Designing a nanobody against Gar1

How does a binder cover a surface where oily side chains lie among charged ones? This site on Gar1, a component of the H/ACA RNA-protein complex, mixes both kinds across its strands and neighbouring loops. Burying nonpolar groups is generally favorable, but a charge stripped of water needs a polar partner in return.

The target sequence is: MRRVGTVVRTAQGLAVLRADESDESHDTDDPDDRYRDEIGTPVLDDSLEEVGRVVDVFGPVDRPFLAVTPDDDVHLPSLVGGTLYAR

The starting nanobody is: QVQLVESGGGMVQPGGSLRLSCAASGFTFSKYNMHWVRRAPGKGPEWVSVIMGDGGSAYYADSVKGRFTISRDNAKNTLYLQMNSLKPEDTALYYCAKIQLDDGYGEDAYYYWGQGTQVTVSS

Computed backbone of the complex, before any changes:
Amino acid sequence: MRRVGTVVRTAQGLAVLRADESDESHDTDDPDDRYRDEIGTPVLDDSLEEVGRVVDVFGPVDRPFLAVTPDDDVHLPSLVGGTLYAR
Amino acid sequence: QVQLVESGGGMVQPGGSLRLSCAASGFTFSKYNMHWVRRAPGKGPEWVSVIMGDGGSAYYADSVKGRFTISRDNAKNTLYLQMNSLKPEDTALYYCAKIQLDDGYGEDAYYYWGQGTQVTVSS
Repeated sequence: MRRVGTVVRTAQGLAVLRADESDESHDTDDPDDRYRDEIGTPVLDDSLEEVGRVVDVFGPVDRPFLAVTPDDDVHLPSLVGGTLYAR
Repeated sequence: QVQLVESGGGMVQPGGSLRLSCAASGFTFSKYNMHWVRRAPGKGPEWVSVIMGDGGSAYYADSVKGRFTISRDNAKNTLYLQMNSLKPEDTALYYCAKIQLDDGYGEDAYYYWGQGTQVTVSS
């Protein structure tokens, strides 16, 4: 279970997260590959219930924003201010 | 300066097909992932699909998976949505969208989106 980021707002049906800064770098890793791994990733709330998944990554390379589409039964505004996790 | 213009909507019967287009200008199109978002009458926005800037990967909402195909032509700055096996619940105003940070410091993020194109699926 890893922390993905904190929901800072909603935008047009998506939750927008600010990702945590990563200190790790890899000699062979491309930042685009890291971002590609995030897209499609399911995310969970503090209760470990799945609430949506990542559909976009944008902004600064070392601390990007992520866009999360909520699952059908999720009340999107209730996510604002919360932290989301990935397995 | 950023402009997104959707077209290709219309009225179709259930089971029909439509192809939506989105003409983009005012930014380097190939650098941005592009999305389709729809808004049904009386409902909030619903994310439909995203395609990567290079056109390599695409992802879909479960409700449209297997029926809709997103694509892009970076030489023509155009995004597409092929919609097959249309259902009445696909009736909505469809927008293409990109996400952009404001003014360079990125404290807020928001979609740029067009005027939308209406898709109506009814018998």

All structures and outcomes here are computed, and none has been confirmed by experiment. Residues are numbered sequentially along each chain, with no antibody numbering scheme. Each round mutates the best design so far and is compared with it.

Round 1: what does D54Y, in CDR2, do?

Result: Predicted affinity decreases. The binder's Asp54 only grazes Gar1's Arg36, and the tyrosine variant cannot be placed reliably. A weak attraction between opposite charges may be lost, but so slight a contact explains little.

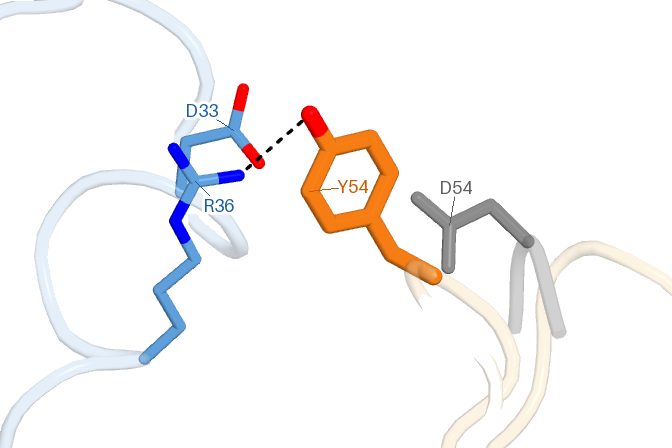
D54Y near Gar1's Asp33 and Arg36, with the old side chain gray, the new one orange and target residues blue. Throughout, dashed lines are the polar contacts of just the one model drawn; the discussion ignores those that don't recur across predictions.

Round 2: what follows when I99G removes a CDR3 side chain?

Result: Computed binding goes down sharply. The binder's Ile99 rests against Gar1's Asp56 and Phe58, and with glycine no dependable pose emerges. Glycine probably leaves the phenyl ring less covered and loosens the loop.

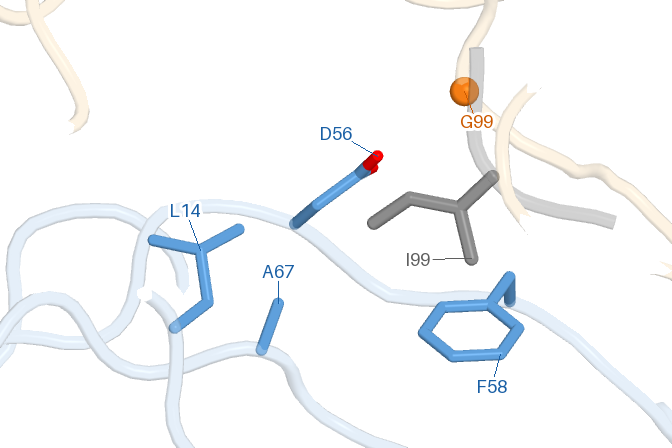
I99G with Gar1's Leu14, Asp56, Phe58 and Ala67.

Round 3: how does H35N+L101G, spanning CDR1 and CDR3, fare?

Result: There is a large decrease in predicted affinity. The binder's His35 lies against Gar1's Val55 and Asp56 and hydrogen bonds to the latter, while its Leu101 covers Gar1's Phe58, Gly59 and Phe65. The variant's placement is uncertain, and either mutation, or both, could be responsible.

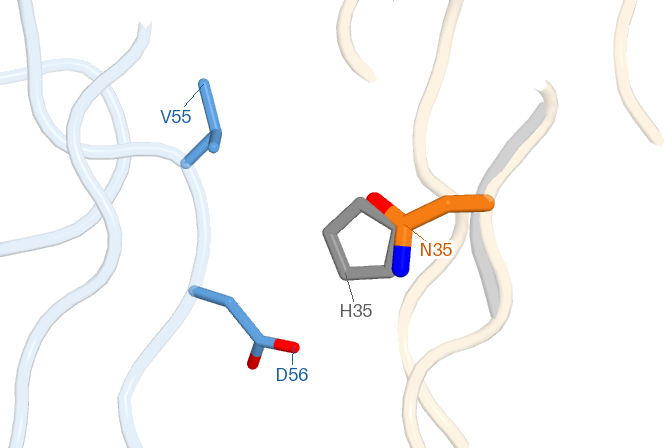
H35N laid onto the earlier design's pose, with Gar1's Val55 and Asp56.

Round 4: what about V50M, a longer side chain in CDR2?

Result: Computed binding stays about level, and the mutation is not kept. The binder's Val50 hardly reaches Gar1's Val55, whereas methionine meets Gar1's Ile39. Elsewhere, the binder's His35 and Ile99 lose some packing and its Asp62 loses a salt bridge to Gar1's Arg53, so gain and loss may cancel.

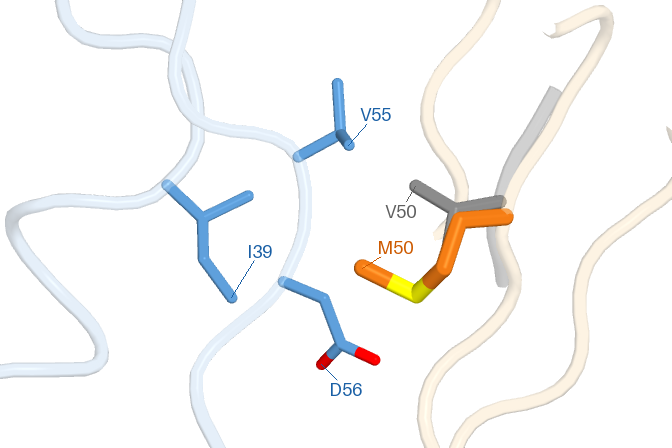
V50M with Gar1's Ile39, Val55 and Asp56.

Round 5: what happens when Y111R trades a CDR3 ring for a positive charge?

Result: Predicted affinity is essentially unchanged, and tyrosine stays. The binder's Tyr111 leans on Gar1's Gln12 and Leu14, while arginine finds no lasting partner. That packing appears to be worth little in this design.

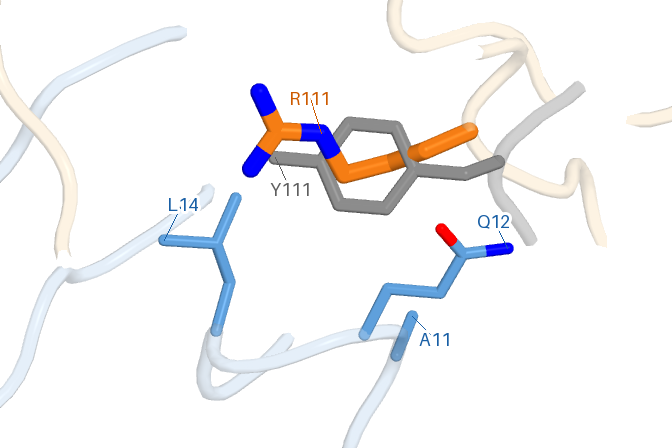
Y111R with Gar1's Ala11, Gln12 and Leu14.

Round 6: what comes of trimming polar side chains in CDR1 and CDR3 with N33A+E107G?

Result: Computed binding goes down steeply. The binder's Asn33 touches and hydrogen bonds to Gar1's Asp56, while its Glu107 merely brushes Gar1's Phe65. The variant has no trustworthy pose. Depriving the aspartate of a partner is a plausible cause, but the mutations are not tested separately.

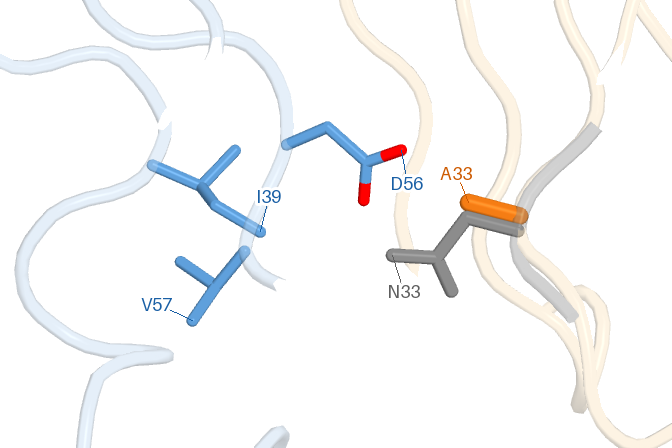
N33A with Gar1's Ile39, Asp56 and Val57.

Round 7: what does G106W, a large ring in CDR3, do?

Result: Predicted affinity increases, and this becomes the best design so far. The binder's Gly106 scarcely meets Gar1's Phe65, but tryptophan spreads across Gar1's Phe58, Gly59, Pro60 and Phe65. The binder's Leu101 gives up its contact with Gar1's Phe58, a loss that the broad indole ring probably more than repays.

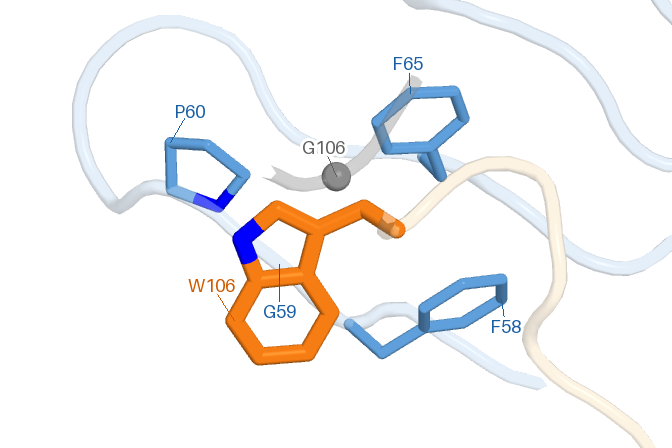
G106W with Gar1's Phe58, Gly59, Pro60 and Phe65.

Round 8: how does E107W+Y111I, both in CDR3, compare?

Result: Predicted affinity decreases greatly. The binder's Glu107 now makes a backbone hydrogen bond to Gar1's Arg9 and rests on Gar1's Phe65, whereas tryptophan only skims that ring. At binder position 111, isoleucine keeps contact with Gar1's Leu14 and adds Ala11. The binder's Trp106 loses most of its packing as Leu101 moves in, suggesting an unfavorable rearrangement of the loop.

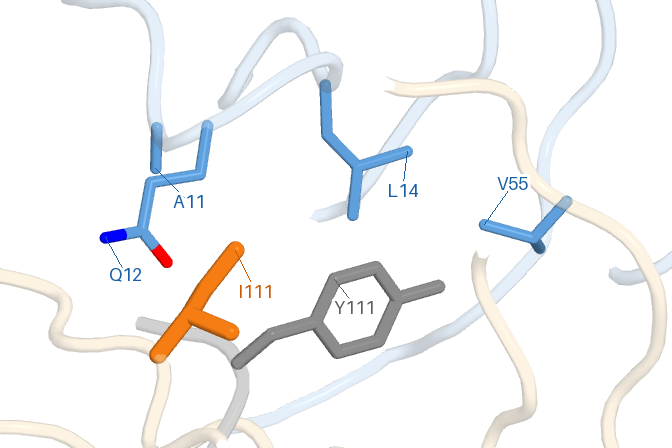
Y111I with Gar1's Ala11, Gln12, Leu14 and Val55.

Round 9: what is the effect of A109G, which removes a methyl group from CDR3?

Result: Computed binding goes down. The binder's Ala109 sits against Gar1's Phe58 and makes a backbone hydrogen bond to Gar1's Arg9. Glycine holds neither contact, and the pose shifts. New contacts form elsewhere, but apparently they cannot replace a methyl group that helps seat the loop.

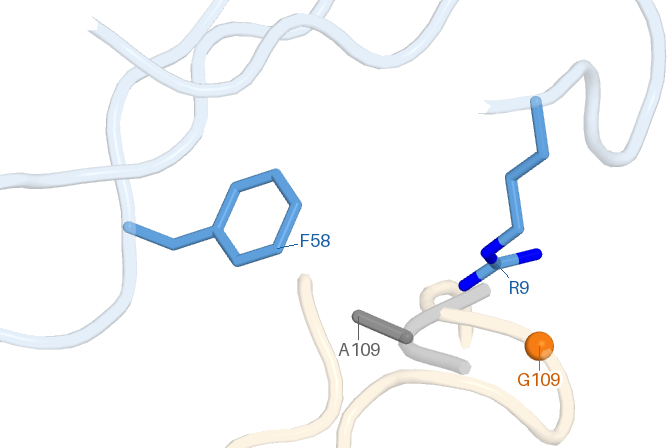
A109G with Gar1's Arg9 and Phe58.

Round 10: what about M52T+D108E, in CDR2 and CDR3?

Result: Computed binding goes up, and both mutations are carried forward. The binder's Met52 lies against Gar1's Arg36 and Ile39, while threonine just grazes the latter. At binder position 108, either acid hardly reaches Gar1's Arg9. The binder's Tyr59 gains a hydrogen bond to the backbone of Gar1's Ile39, which may help, though neither mutation can be credited alone.

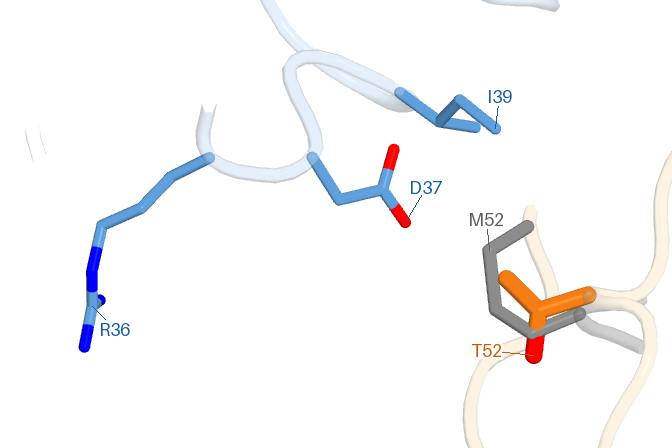
M52T with Gar1's Arg36, Asp37 and Ile39.

Round 11: what happens when W106G+E107G puts adjacent glycines in CDR3?

Result: Predicted affinity holds roughly steady, and the pair is not kept. The binder loses the packing of Trp106, along with Glu107's salt bridge to Gar1's Arg18 and contact with Gar1's Phe65. Both glycines, however, make backbone hydrogen bonds to Gar1's Arg9. The binder's Leu101 returns to Gar1's Phe58, and its Tyr60 and Asp62 engage Gar1's Arg53. This alternative arrangement seems to compensate.

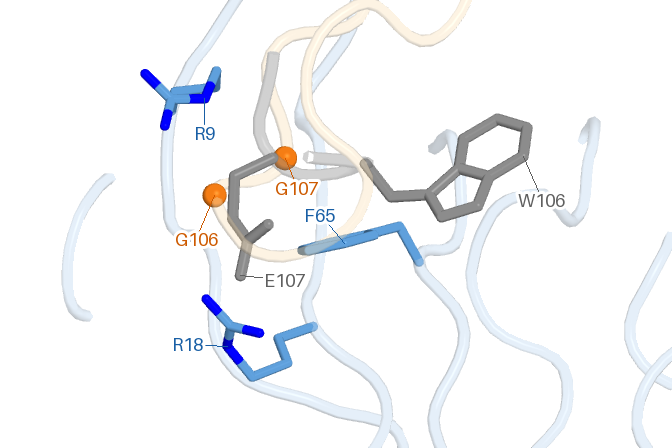
W106G+E107G, with the old binder laid onto the new pose, beside Gar1's Arg9, Arg18 and Phe65.

Round 12: how does W106H, a smaller and more polar ring in CDR3, fare?

Result: Predicted affinity decreases. The binder's Trp106 covers Gar1's Phe58, Gly59, Pro60 and Phe65, but histidine makes no persistent contact, although the binder's Leu101 regains Gar1's Phe58. Histidine seems to give up the packing without the backbone bonding available to the glycine pair.

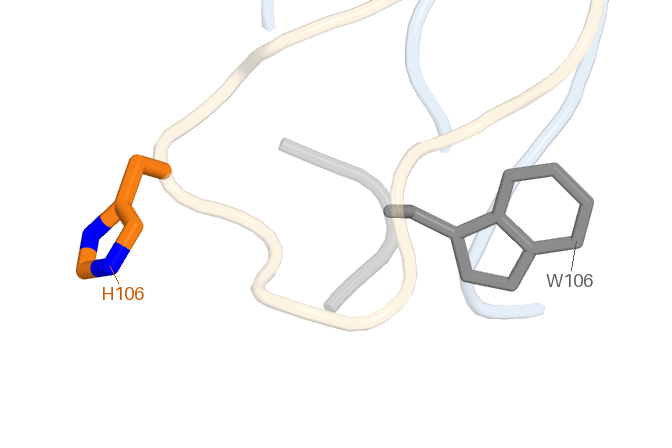
W106H, with the old binder laid onto the new pose and no target residue near enough to draw.

Round 13: what does Y59F+I99Q, in CDR2 and CDR3, do?

Result: Computed binding goes down a long way, and the variant cannot be positioned with confidence. The binder's Tyr59 rests on Gar1's Ile39 and Gly40 and hydrogen bonds to the backbone there, but phenylalanine lacks its hydroxyl. Glutamine puts a polar group where the binder's Ile99 meets Gar1's Phe58. A need for nonpolar bulk there would also fit I99G, but this pair does not isolate the cause.

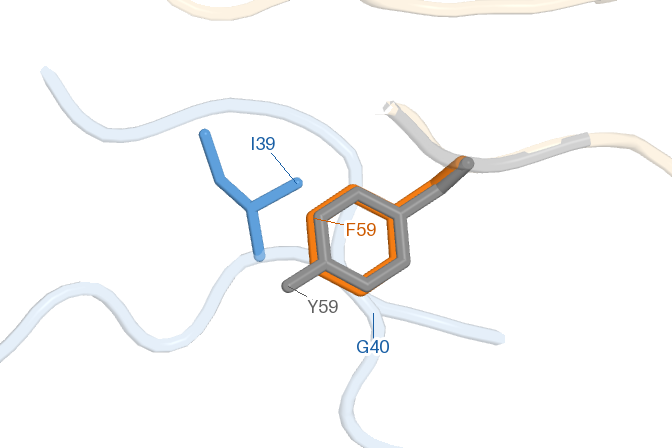
Y59F laid onto the earlier design's pose, with Gar1's Ile39 and Gly40.

Round 14: what does the CDR3 mutation Y111I do on its own?

Result: Predicted affinity decreases sharply. In this design, the binder's Tyr111 touches Gar1's Leu14, Asp56 and Ala67, hydrogen bonds to that aspartate, and makes a backbone hydrogen bond to Gar1's Gln12. Isoleucine reaches only Gar1's Ala11 and Gln12, the pose shifts, and the binder's Trp106 loses part of its packing. Tyrosine may matter more now than when arginine is tolerated in round 5, or branched isoleucine may suit the loop particularly poorly.

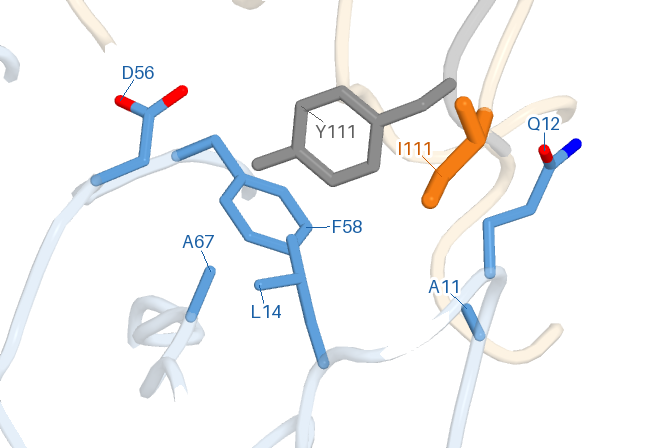
Y111I with Gar1's Ala11, Gln12, Leu14, Asp56, Phe58 and Ala67.

Round 15: what follows when H35R brings a positive charge to CDR1?

Result: Computed binding goes down steeply. Arginine forms a salt bridge with Gar1's Asp56 in place of histidine's hydrogen bond, but loses contact with Gar1's Val55. The binder's framework Pro45 also leaves Gar1's Gln12. The longer side chain probably fits too poorly to profit from the charge pair.

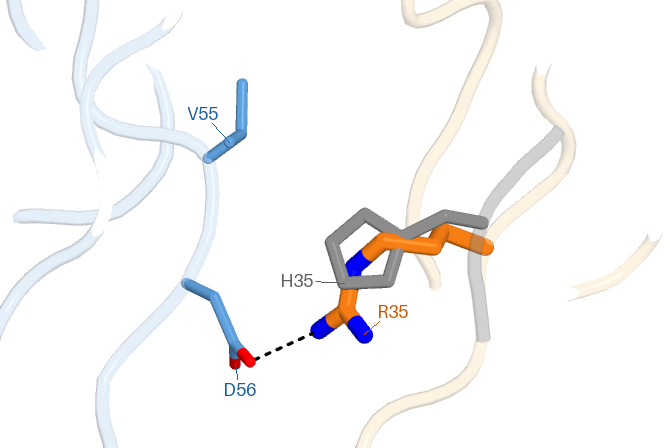
H35R with Gar1's Val55 and Asp56.

Round 16: how does Y59H, a change of ring in CDR2, compare?

Result: Predicted affinity increases, and the mutation is kept. Like tyrosine, histidine lies on Gar1's Ile39 and Gly40 and hydrogen bonds to the isoleucine's backbone, so the local contacts do not explain the gain. Elsewhere, the binder's Tyr60 gains a backbone hydrogen bond to Gar1's Arg53, and its Glu46 no longer sits near the like charge of Gar1's Asp72. Both changes may contribute.

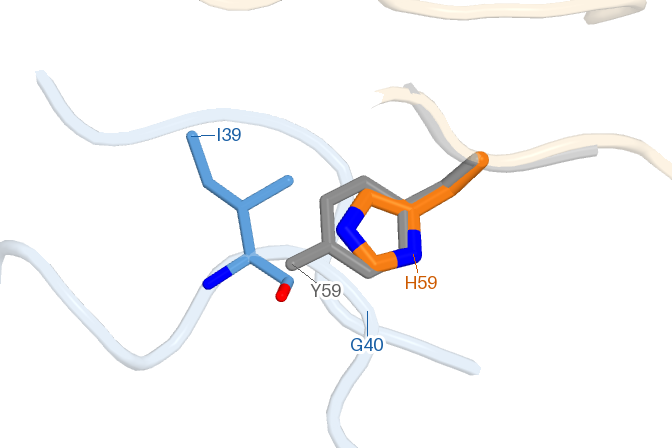
Y59H with Gar1's Ile39 and Gly40.

The best design overall carries M52T+Y59H+G106W+D108E. Its predicted affinity is far higher than that of the start, and its interface is modelled with confidence.

Its sequence is: QVQLVESGGGMVQPGGSLRLSCAASGFTFSKYNMHWVRRAPGKGPEWVSVITGDGGSAHYADSVKGRFTISRDNAKNTLYLQMNSLKPEDTALYYCAKIQLDDGYWEEAYYYWGQGTQVTVSS

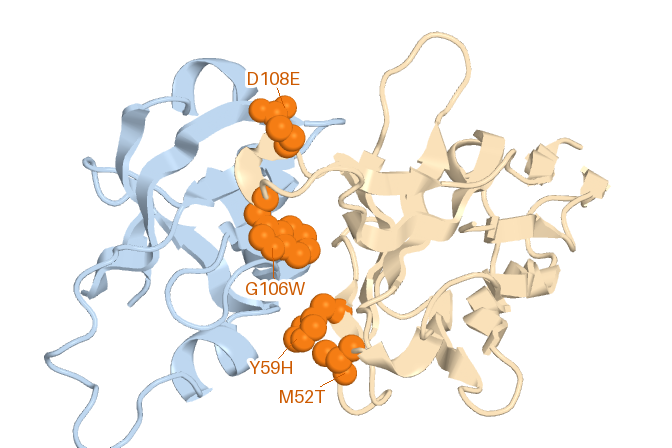
The whole final complex, with Gar1 pale blue, the binder pale orange and the side chains that differ from the start as orange spheres.

What, then, does Gar1 want from a binder? Over the nonpolar patch around its Phe58 and Phe65, the predictions favor hydrophobic CDR3 side chains: Ile99, a small Ala109 and a broad Trp106, although glycines at both 106 and 107 do about as well. Around Gar1's Asp56, they favor the binder's hydrogen bond donors His35 and Tyr111, and probably Asn33.

At Gar1's Ile39 and Gly40, the predictions prefer histidine to tyrosine at binder position 59, in a design carrying the Thr52 and Glu108 pair. Gar1's arginines find polar partners in the model: Arg9 in the CDR3 backbone, Arg18 in the binder's Glu107, and Arg53 in the binder's Tyr60 and Asp62. The framework's Trp47 covers Gar1's Val55 and Thr69, though it is never varied.

In the binder, the predictions argue against glycine at 99 or 109, tyrosine at 54, histidine at 106, isoleucine at 111, and arginine at 35, even though that arginine forms a salt bridge.